Tuning a nanobody against an ArsR-type helix-turn-helix protein

The surface this nanobody covers on its target, an HTH arsR-type domain-containing protein, is a patch of helices with neighbouring strand and loop. Hydrophobic valine, leucine and alanine side chains lie there among glutamates, a glutamine and an arginine. All structures and outcomes here are computed, not measured.

Target sequence: MSQFNEMNRHATAAASLLKALAHPERLMVLCQLVEGEKGVGELLARSQLGQSAFSQQLSVLKRQGLVRSRKVSQQIYYSLVSEAAADVLAALQTHFCHSENKESR

Starting nanobody: EVQLVESGGGLVQPGGSLTLSCAASGSISRIALAAWYRQAPGKKRELVAGIWSGGLTFYADSVKGRFTISRDNAKNSVYLQMNSLRAEDTAVYYCAVRLSYENPELHWGQGTLVTVSS

Predicted complex (target, then binder):
Amino acid sequence: MSQFNEMNRHATAAASLLKALAHPERLMVLCQLVEGEKGVGELLARSQLGQSAFSQQLSVLKRQGLVRSRKVSQQIYYSLVSEAAADVLAALQTHFCHSENKESR
Amino acid sequence: EVQLVESGGGLVQPGGSLTLSCAASGSISRIALAAWYRQAPGKKRELVAGIWSGGLTFYADSVKGRFTISRDNAKNSVYLQMNSLRAEDTAVYYCAVRLSYENPELHWGQGTLVTVSS
């Protein structure tokens, strides 16, 4: 009984994480934040979204506990704060940054 | 509190190699992120390389293929292997660590000087 309940809680948490990652713009924000804290202006400059739509994506990441914001004067900065997200990004880096070119000889 | 001690800096010729080390001590349960930054005279401090506890690495474009970051969690140590060194790599190199995923505050070492000249 408790083992089954723990499996169900773990599956629910994992699915929530994966749903938060399942968006190209959210993945691009997270990949930038792997390198450290970034201002919202810098993140927006590299996005194809308008400001309102971009803010919605940051809100999703923040509600899911993947990023943290802090305000300094008139500027807002974001940081990656989820170990699970970093681990998933590591796995994606392995598969999408080490492409088939090495095997096509 | 945590203390970071960098070592391995020095004078090296262009094309040469150095290994920088950073030893962390104090009240440390683990290091979530370890990174190397550098600051050349008259320039802003810039990211060089970093490594997360799960093995995710990242590098500045200027050092990709030449520098390799690694870590030894048992020793609370972080390393930067620098190969094919160039004059523009001359800087003070700083170790920085983040002690948890939940708190993004960085802790900094005192720096170690790397000079690349003929």
């Amino acid at each position: 009984m408790s083992q089954f309940n723990e499996m169900n809680r773990h599956a629910t948490a994992a699915a929530s994480l994966l749903k938060a990652l399942a968006h190209p713009e959210r993945l691009m924000v997270l990949c930038q934040l792997v390198e450290g804290e970034k201002g919202v202006g810098e993140l927006l400059a590299r996005s194809q979204l308008g400001q309102s739509a971009f803010s919605q994506q940051l809100s999703v990441l923040k509600r899911q506990g993947l990023v943290r914001s802090r305000k300094v004067s008139q500027q807002i900065y974001y940081s990656l704060v989820s170990e699970a997200a970093a681990d998933v990004l590591a796995a994606l880096q392995t598969h999408f940054c080490h492409s088939e070119n090495k095997e096509s000889r | 509190e945590v203390q970071l001690v960098e070592s391995g800096g020095g004078l090296v010729q262009p094309g040469g190699s150095l290994t920088l080390s950073c030893a962390a001590s104090g009240s440390i349960s683990r290091i979530a992120l370890a990174a190397w930054y550098r600051q050349a005279p008259g320039k802003k401090r810039e990211l060089v390389a970093g490594i997360w506890s799960g093995g995710l690495t990242f590098y500045a474009d200027s050092v990709k293929g030449r520098f390799t970051i690694s870590r030894d969690n048992a020793k609370n140590s972080v390393y930067l292997q620098m190969n094919s060194l160039r004059a523009e790599d001359t800087a003070v190199y700083y170790c920085a660590v983040r002690l948890s995923y939940e708190n993004p505050e960085l802790h900094w070492g005192q720096g170690t000087l790397v000079t690349v000249s003929s």

Numbering runs sequentially along each chain, not by an antibody scheme. Each step changes binder residues in the reference, the best design so far, and the residues they touch are the target's.

Step 1. R30 in CDR1 forms a salt bridge with target E83, while L56 in CDR2 rests against V34, L89, A90 and Q93. Does R to G at position 30, with L to Y at position 56, raise, lower or preserve binding? Prediction: Lowers it. The salt bridge disappears and Y56 reaches only A90. Either loss could be responsible.

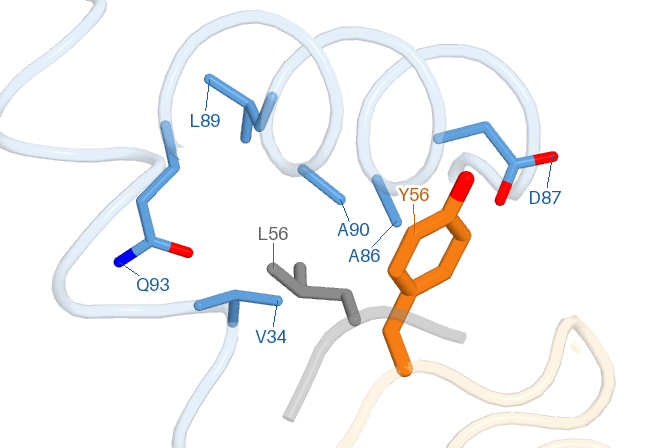
L to Y at position 56 near target V34, L89, A90 and Q93, with the old side chain gray, the new one orange and target residues blue. Here and below, any dashes link polar atoms that lie close in one sampled model; only those that persist from model to model count as bonds in the text.

Step 2. In CDR3, Y101 lies along target V81, S82 and E83, and P104 against R68 and S79. Would Y to L at position 101, with P to Q at position 104, give a better binder? Prediction: No, a far worse one. No reliable bound arrangement emerges, so contacts cannot explain why.

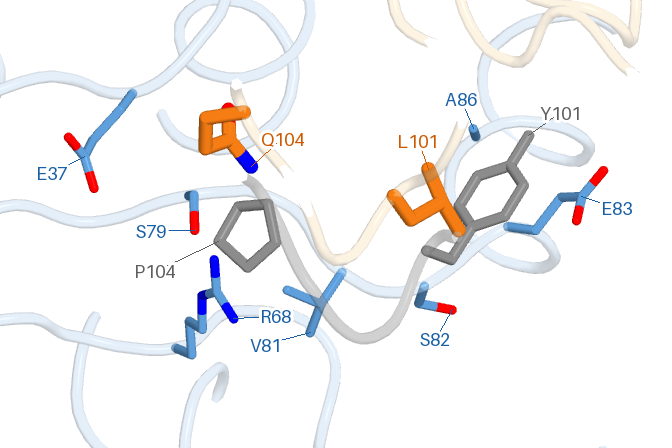
Y to L at position 101 and P to Q at position 104, with target R68, S79, V81, S82 and E83.

Step 3. Would P to Q at position 104 alone, replacing the proline against target R68 and S79, be a gain or a loss? Prediction: Neither one. Q104 only grazes the target, and binder W52 and R98 lose contact with target L80. This tolerance points to Y101 as the costly loss in step 2.

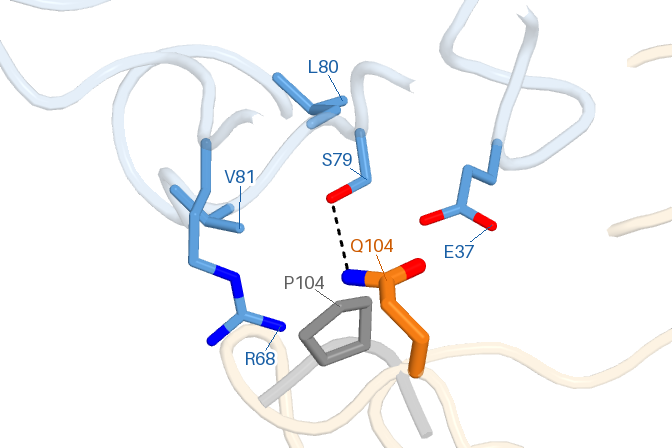
P to Q at position 104, with target R68, S79, L80 and V81.

Step 4. E102 in CDR3 hydrogen-bonds through its backbone to target R68. What is the effect of E to R at position 102? Prediction: Positive. The bond is unchanged, so contacts do not explain the gain, though a positive charge may suit this glutamate-bearing surface. R102 joins the reference.

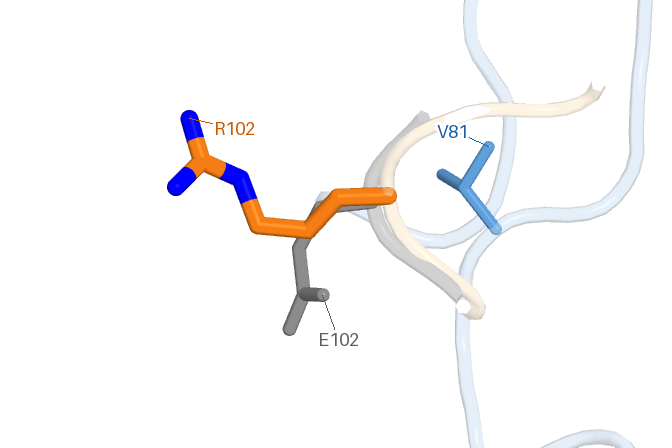
E to R at position 102, beside target V81.

Step 5. R102 bonds to target R68, and P104 touches R68 and S79. Does R to L at position 102, with P to L at position 104, raise, lower or preserve binding? Prediction: Lowers it sharply. L102 keeps the bond and adds contact with V81, while L104 touches only S79. Lost charge or a looser loop could contribute.

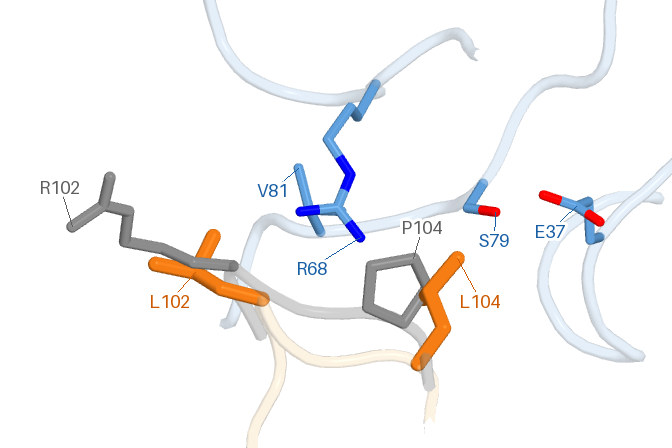
R to L at position 102 and P to L at position 104, with target R68, S79 and V81.

Step 6. T57 in CDR2 hydrogen-bonds to target Q93 through both backbone and side chain. Would T to V at position 57 give a better binder? Prediction: No, an equivalent one. The similarly shaped valine keeps only the backbone bond, suggesting that the hydroxyl adds little.

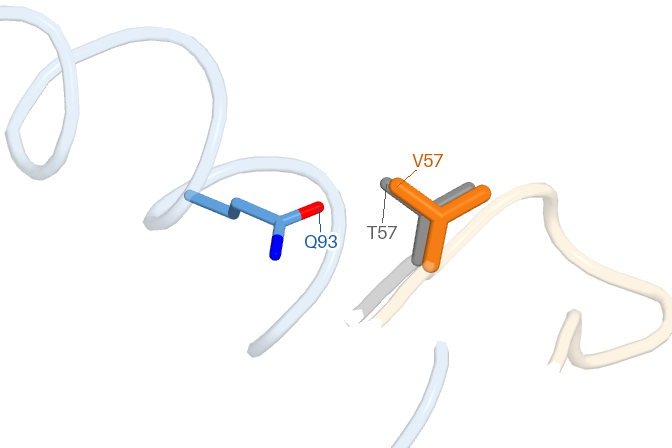
T to V at position 57, beside target Q93.

Step 7. Y101 covers target V81, S82 and E83. Would Y to T at position 101 be a gain or a loss? Prediction: A large loss. The binder can no longer be placed with confidence. Threonine is probably too short to replace the ring's broad surface.

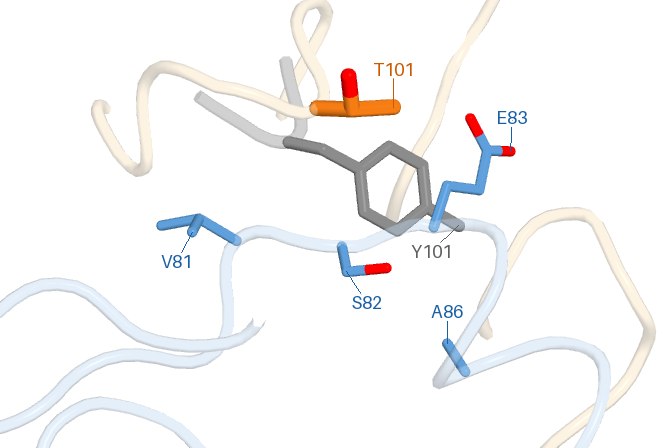
Y to T at position 101, with target V81, S82, E83 and A86.

Step 8. T57 still offers its backbone and hydroxyl to target Q93. What is the effect of T to Y at position 57? Prediction: Positive. Y57 keeps the backbone bond and lies against Q93, although binder Y101 loses target V81. The ring's added contact plausibly explains the gain, and Y57 is carried forward.

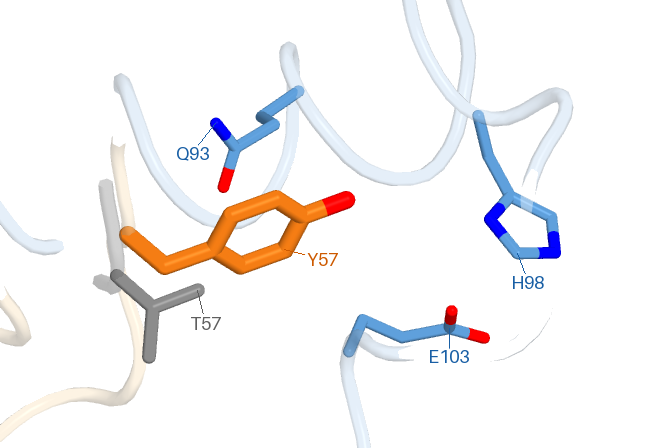
T to Y at position 57, with target Q93, H98 and E103.

Step 9. F58 in CDR2 presses on target V34 and E35. Does F to K at position 58 raise, lower or preserve binding? Prediction: Lowers it greatly. K58 touches both and forms a salt bridge with E35, but binder W52 stops packing against V34. An ion pair apparently cannot repay the loss of hydrophobic cover there.

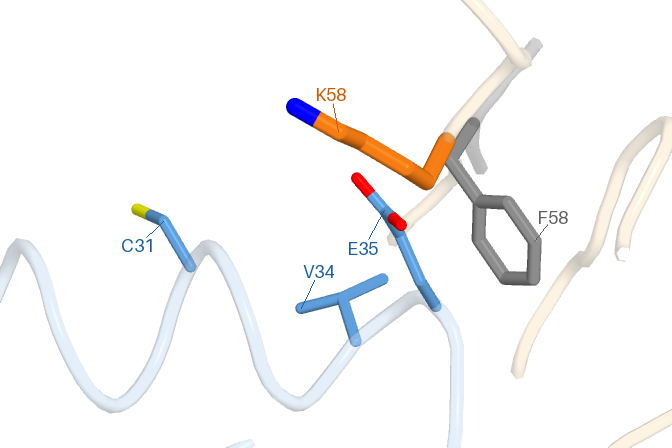
F to K at position 58, with target C31, V34 and E35.

Step 10. L56 nestles among target V34, A86, L89, A90 and Q93. Would L to S at position 56 give a better binder? Prediction: No, a much worse one. The binder shifts, leaving S56 just brushing Q75. Binder L47 loses target E35, W52 loses L80, and Y57 loses its bond to Q93. A small polar residue probably cannot anchor this hydrophobic patch.

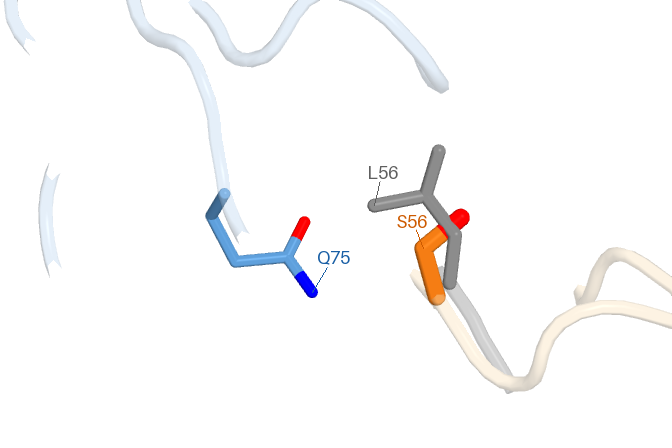
L to S at position 56 near target Q75, with the old binder laid onto the new pose.

Step 11. With L56 in that same helical patch, would L to F at position 56 be a gain or a loss? Prediction: A large loss. F56 keeps all of leucine's partners except target A86. That small difference hardly explains the drop, but the rigid ring may fit poorly.

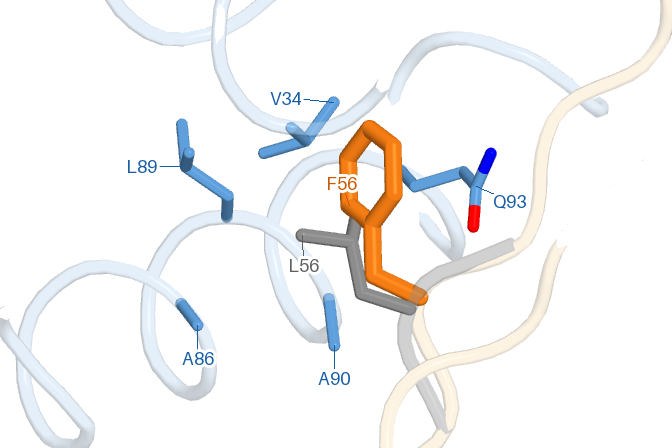
L to F at position 56, with target V34, A86, L89, A90 and Q93.

Step 12. Binder L33 in CDR1 has no lasting target contact, while W52 in CDR2 bonds to the backbone of target V34 and leans on V34 and L80. What is the effect of L to R at position 33 with W to Y at position 52? Prediction: Positive. R33 hydrogen-bonds to the E35 backbone, and Y52 reproduces tryptophan's contacts. This step alone cannot divide the credit, and both changes enter the reference.

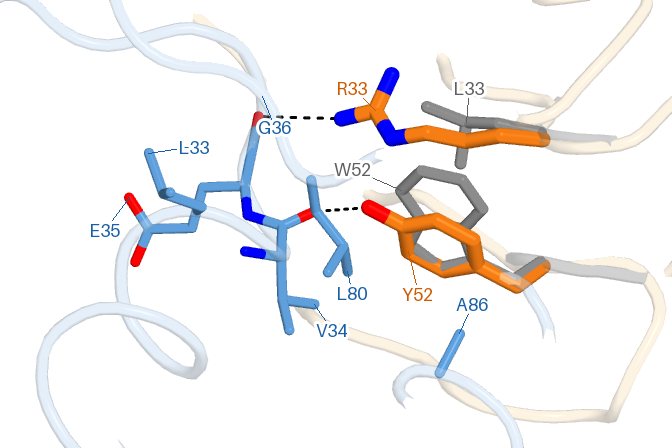
L to R at position 33 and W to Y at position 52, with target V34, E35, G36 and L80.

Step 13. Y52 holds target V34 and L80, and P104 now touches only S79. Does Y to R at position 52, with P to T at position 104, raise, lower or preserve binding? Prediction: Lowers it steeply. The modelled complex has no dependable arrangement. Putting charge against hydrophobic residues is a plausible cause, but the threonine may contribute.

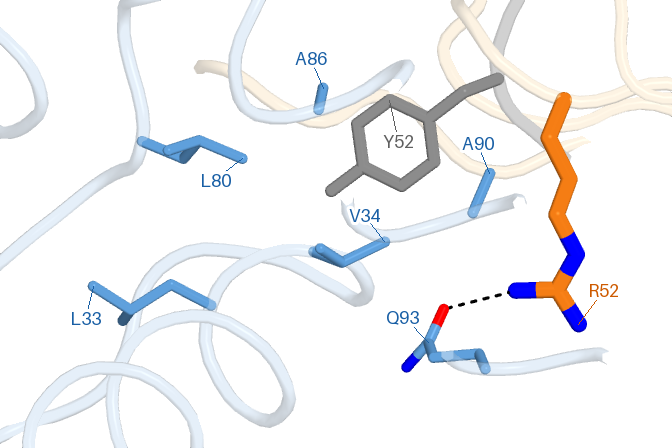
Y to R at position 52, with target L33, V34, L80 and A86.

Step 14. Y52 meets target V34 and L80, and Y57 lies against Q93. Would Y to W at position 52, with Y to I at position 57, give a better binder? Prediction: No, a worse one. W52 keeps tyrosine's contacts, whereas I57 retains only the backbone bond. Lost packing against Q93 is the likelier cause.

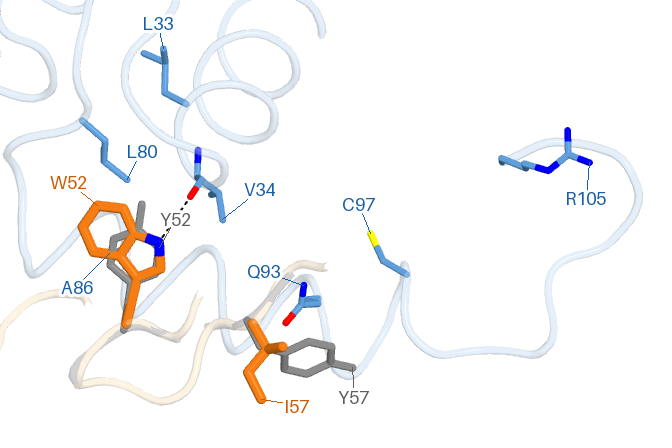
Y to W at position 52 and Y to I at position 57, with target V34, L80 and Q93.

Step 15. Y101 now spans target S82, E83 and A86. Would Y to R at position 101 be a gain or a loss? Prediction: A large loss. R101 touches only E83, without a salt bridge, although binder Y52 picks up target A86. The ring's coverage seems to matter more than an opposite charge.

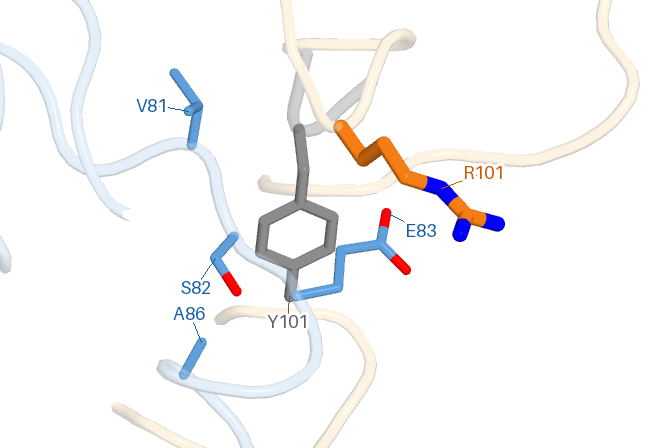
Y to R at position 101, with target V81, S82, E83 and A86.

Step 16. Y52 sits on target V34 and L80. What is the effect of Y to W at position 52 alone? Prediction: Neutral. W52 makes the same contacts, while binder Y57 gains a hydrogen bond to target H98 and Y101 regains V81. Either ring seems to serve, which points to R33 for the gain in step 12 and I57 for the loss in step 14. The reference keeps Y52.

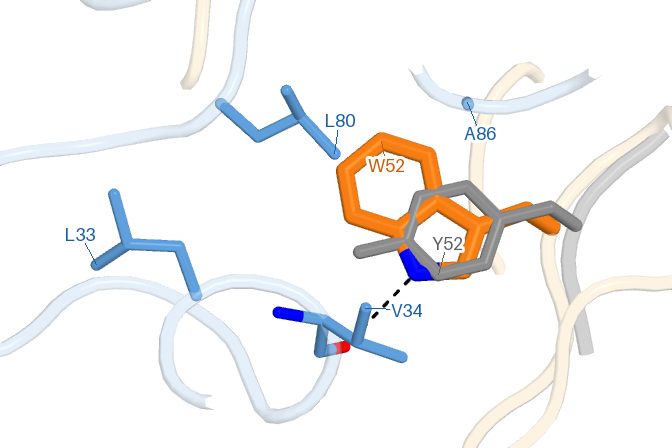
Y to W at position 52, with target L33, V34, L80 and A86.

Step 17. Y57 both bonds to and rests on target Q93. Does Y to R at position 57 raise, lower or preserve binding? Prediction: Lowers it. Only the backbone bond survives, again suggesting that the ring supplies useful packing.

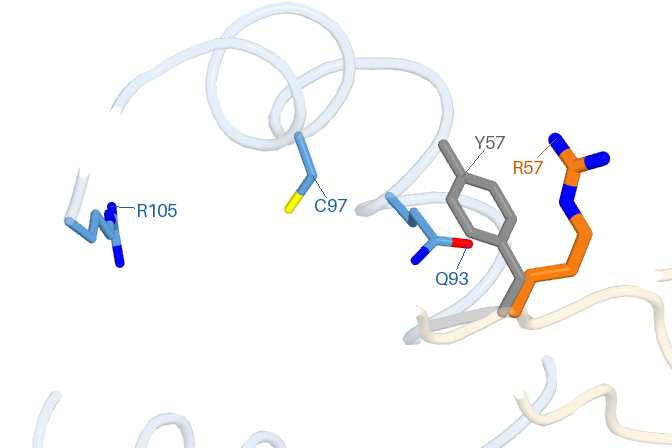
Y to R at position 57, with target Q93, C97 and R105.

The best design comes from step 12 and differs from the start by R33, Y52, Y57 and R102. It is predicted to bind far better than the starting nanobody, with moderate confidence in the modelled interface.

Final nanobody: EVQLVESGGGLVQPGGSLTLSCAASGSISRIARAAWYRQAPGKKRELVAGIYSGGLYFYADSVKGRFTISRDNAKNSVYLQMNSLRAEDTAVYYCAVRLSYRNPELHWGQGTLVTVSS

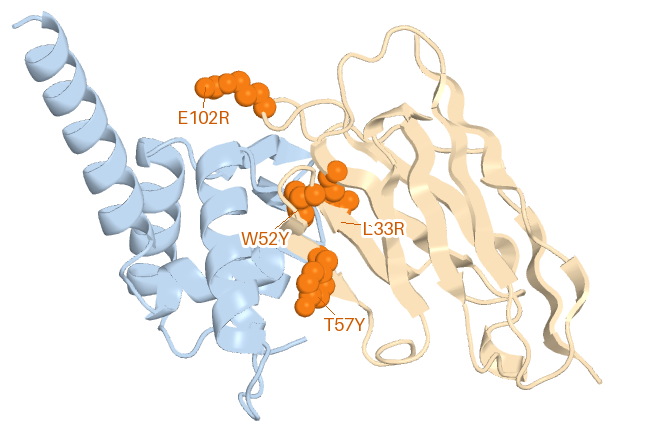
The final complex, with the target pale blue, the binder pale orange and side chains that differ from the start as orange spheres.

For this target, the predictions favor a binder that closely covers the hydrophobic surface around target V34. That means leucine at position 56, phenylalanine at 58, and a hydrogen-bonding aromatic, Y or W, at 52. They also favor tyrosine at 101 along target S82, E83 and A86, and at 57 against Q93. Arginine suits position 33, where it reaches the target's E35 backbone, and position 102, for less clear reasons. Position 104 tolerates glutamine.

The predictions argue against shrinking or enlarging L56, putting a small residue at 101, or trading the rings at 57, 58 and 101 for positive charges, even where a target glutamate is within reach.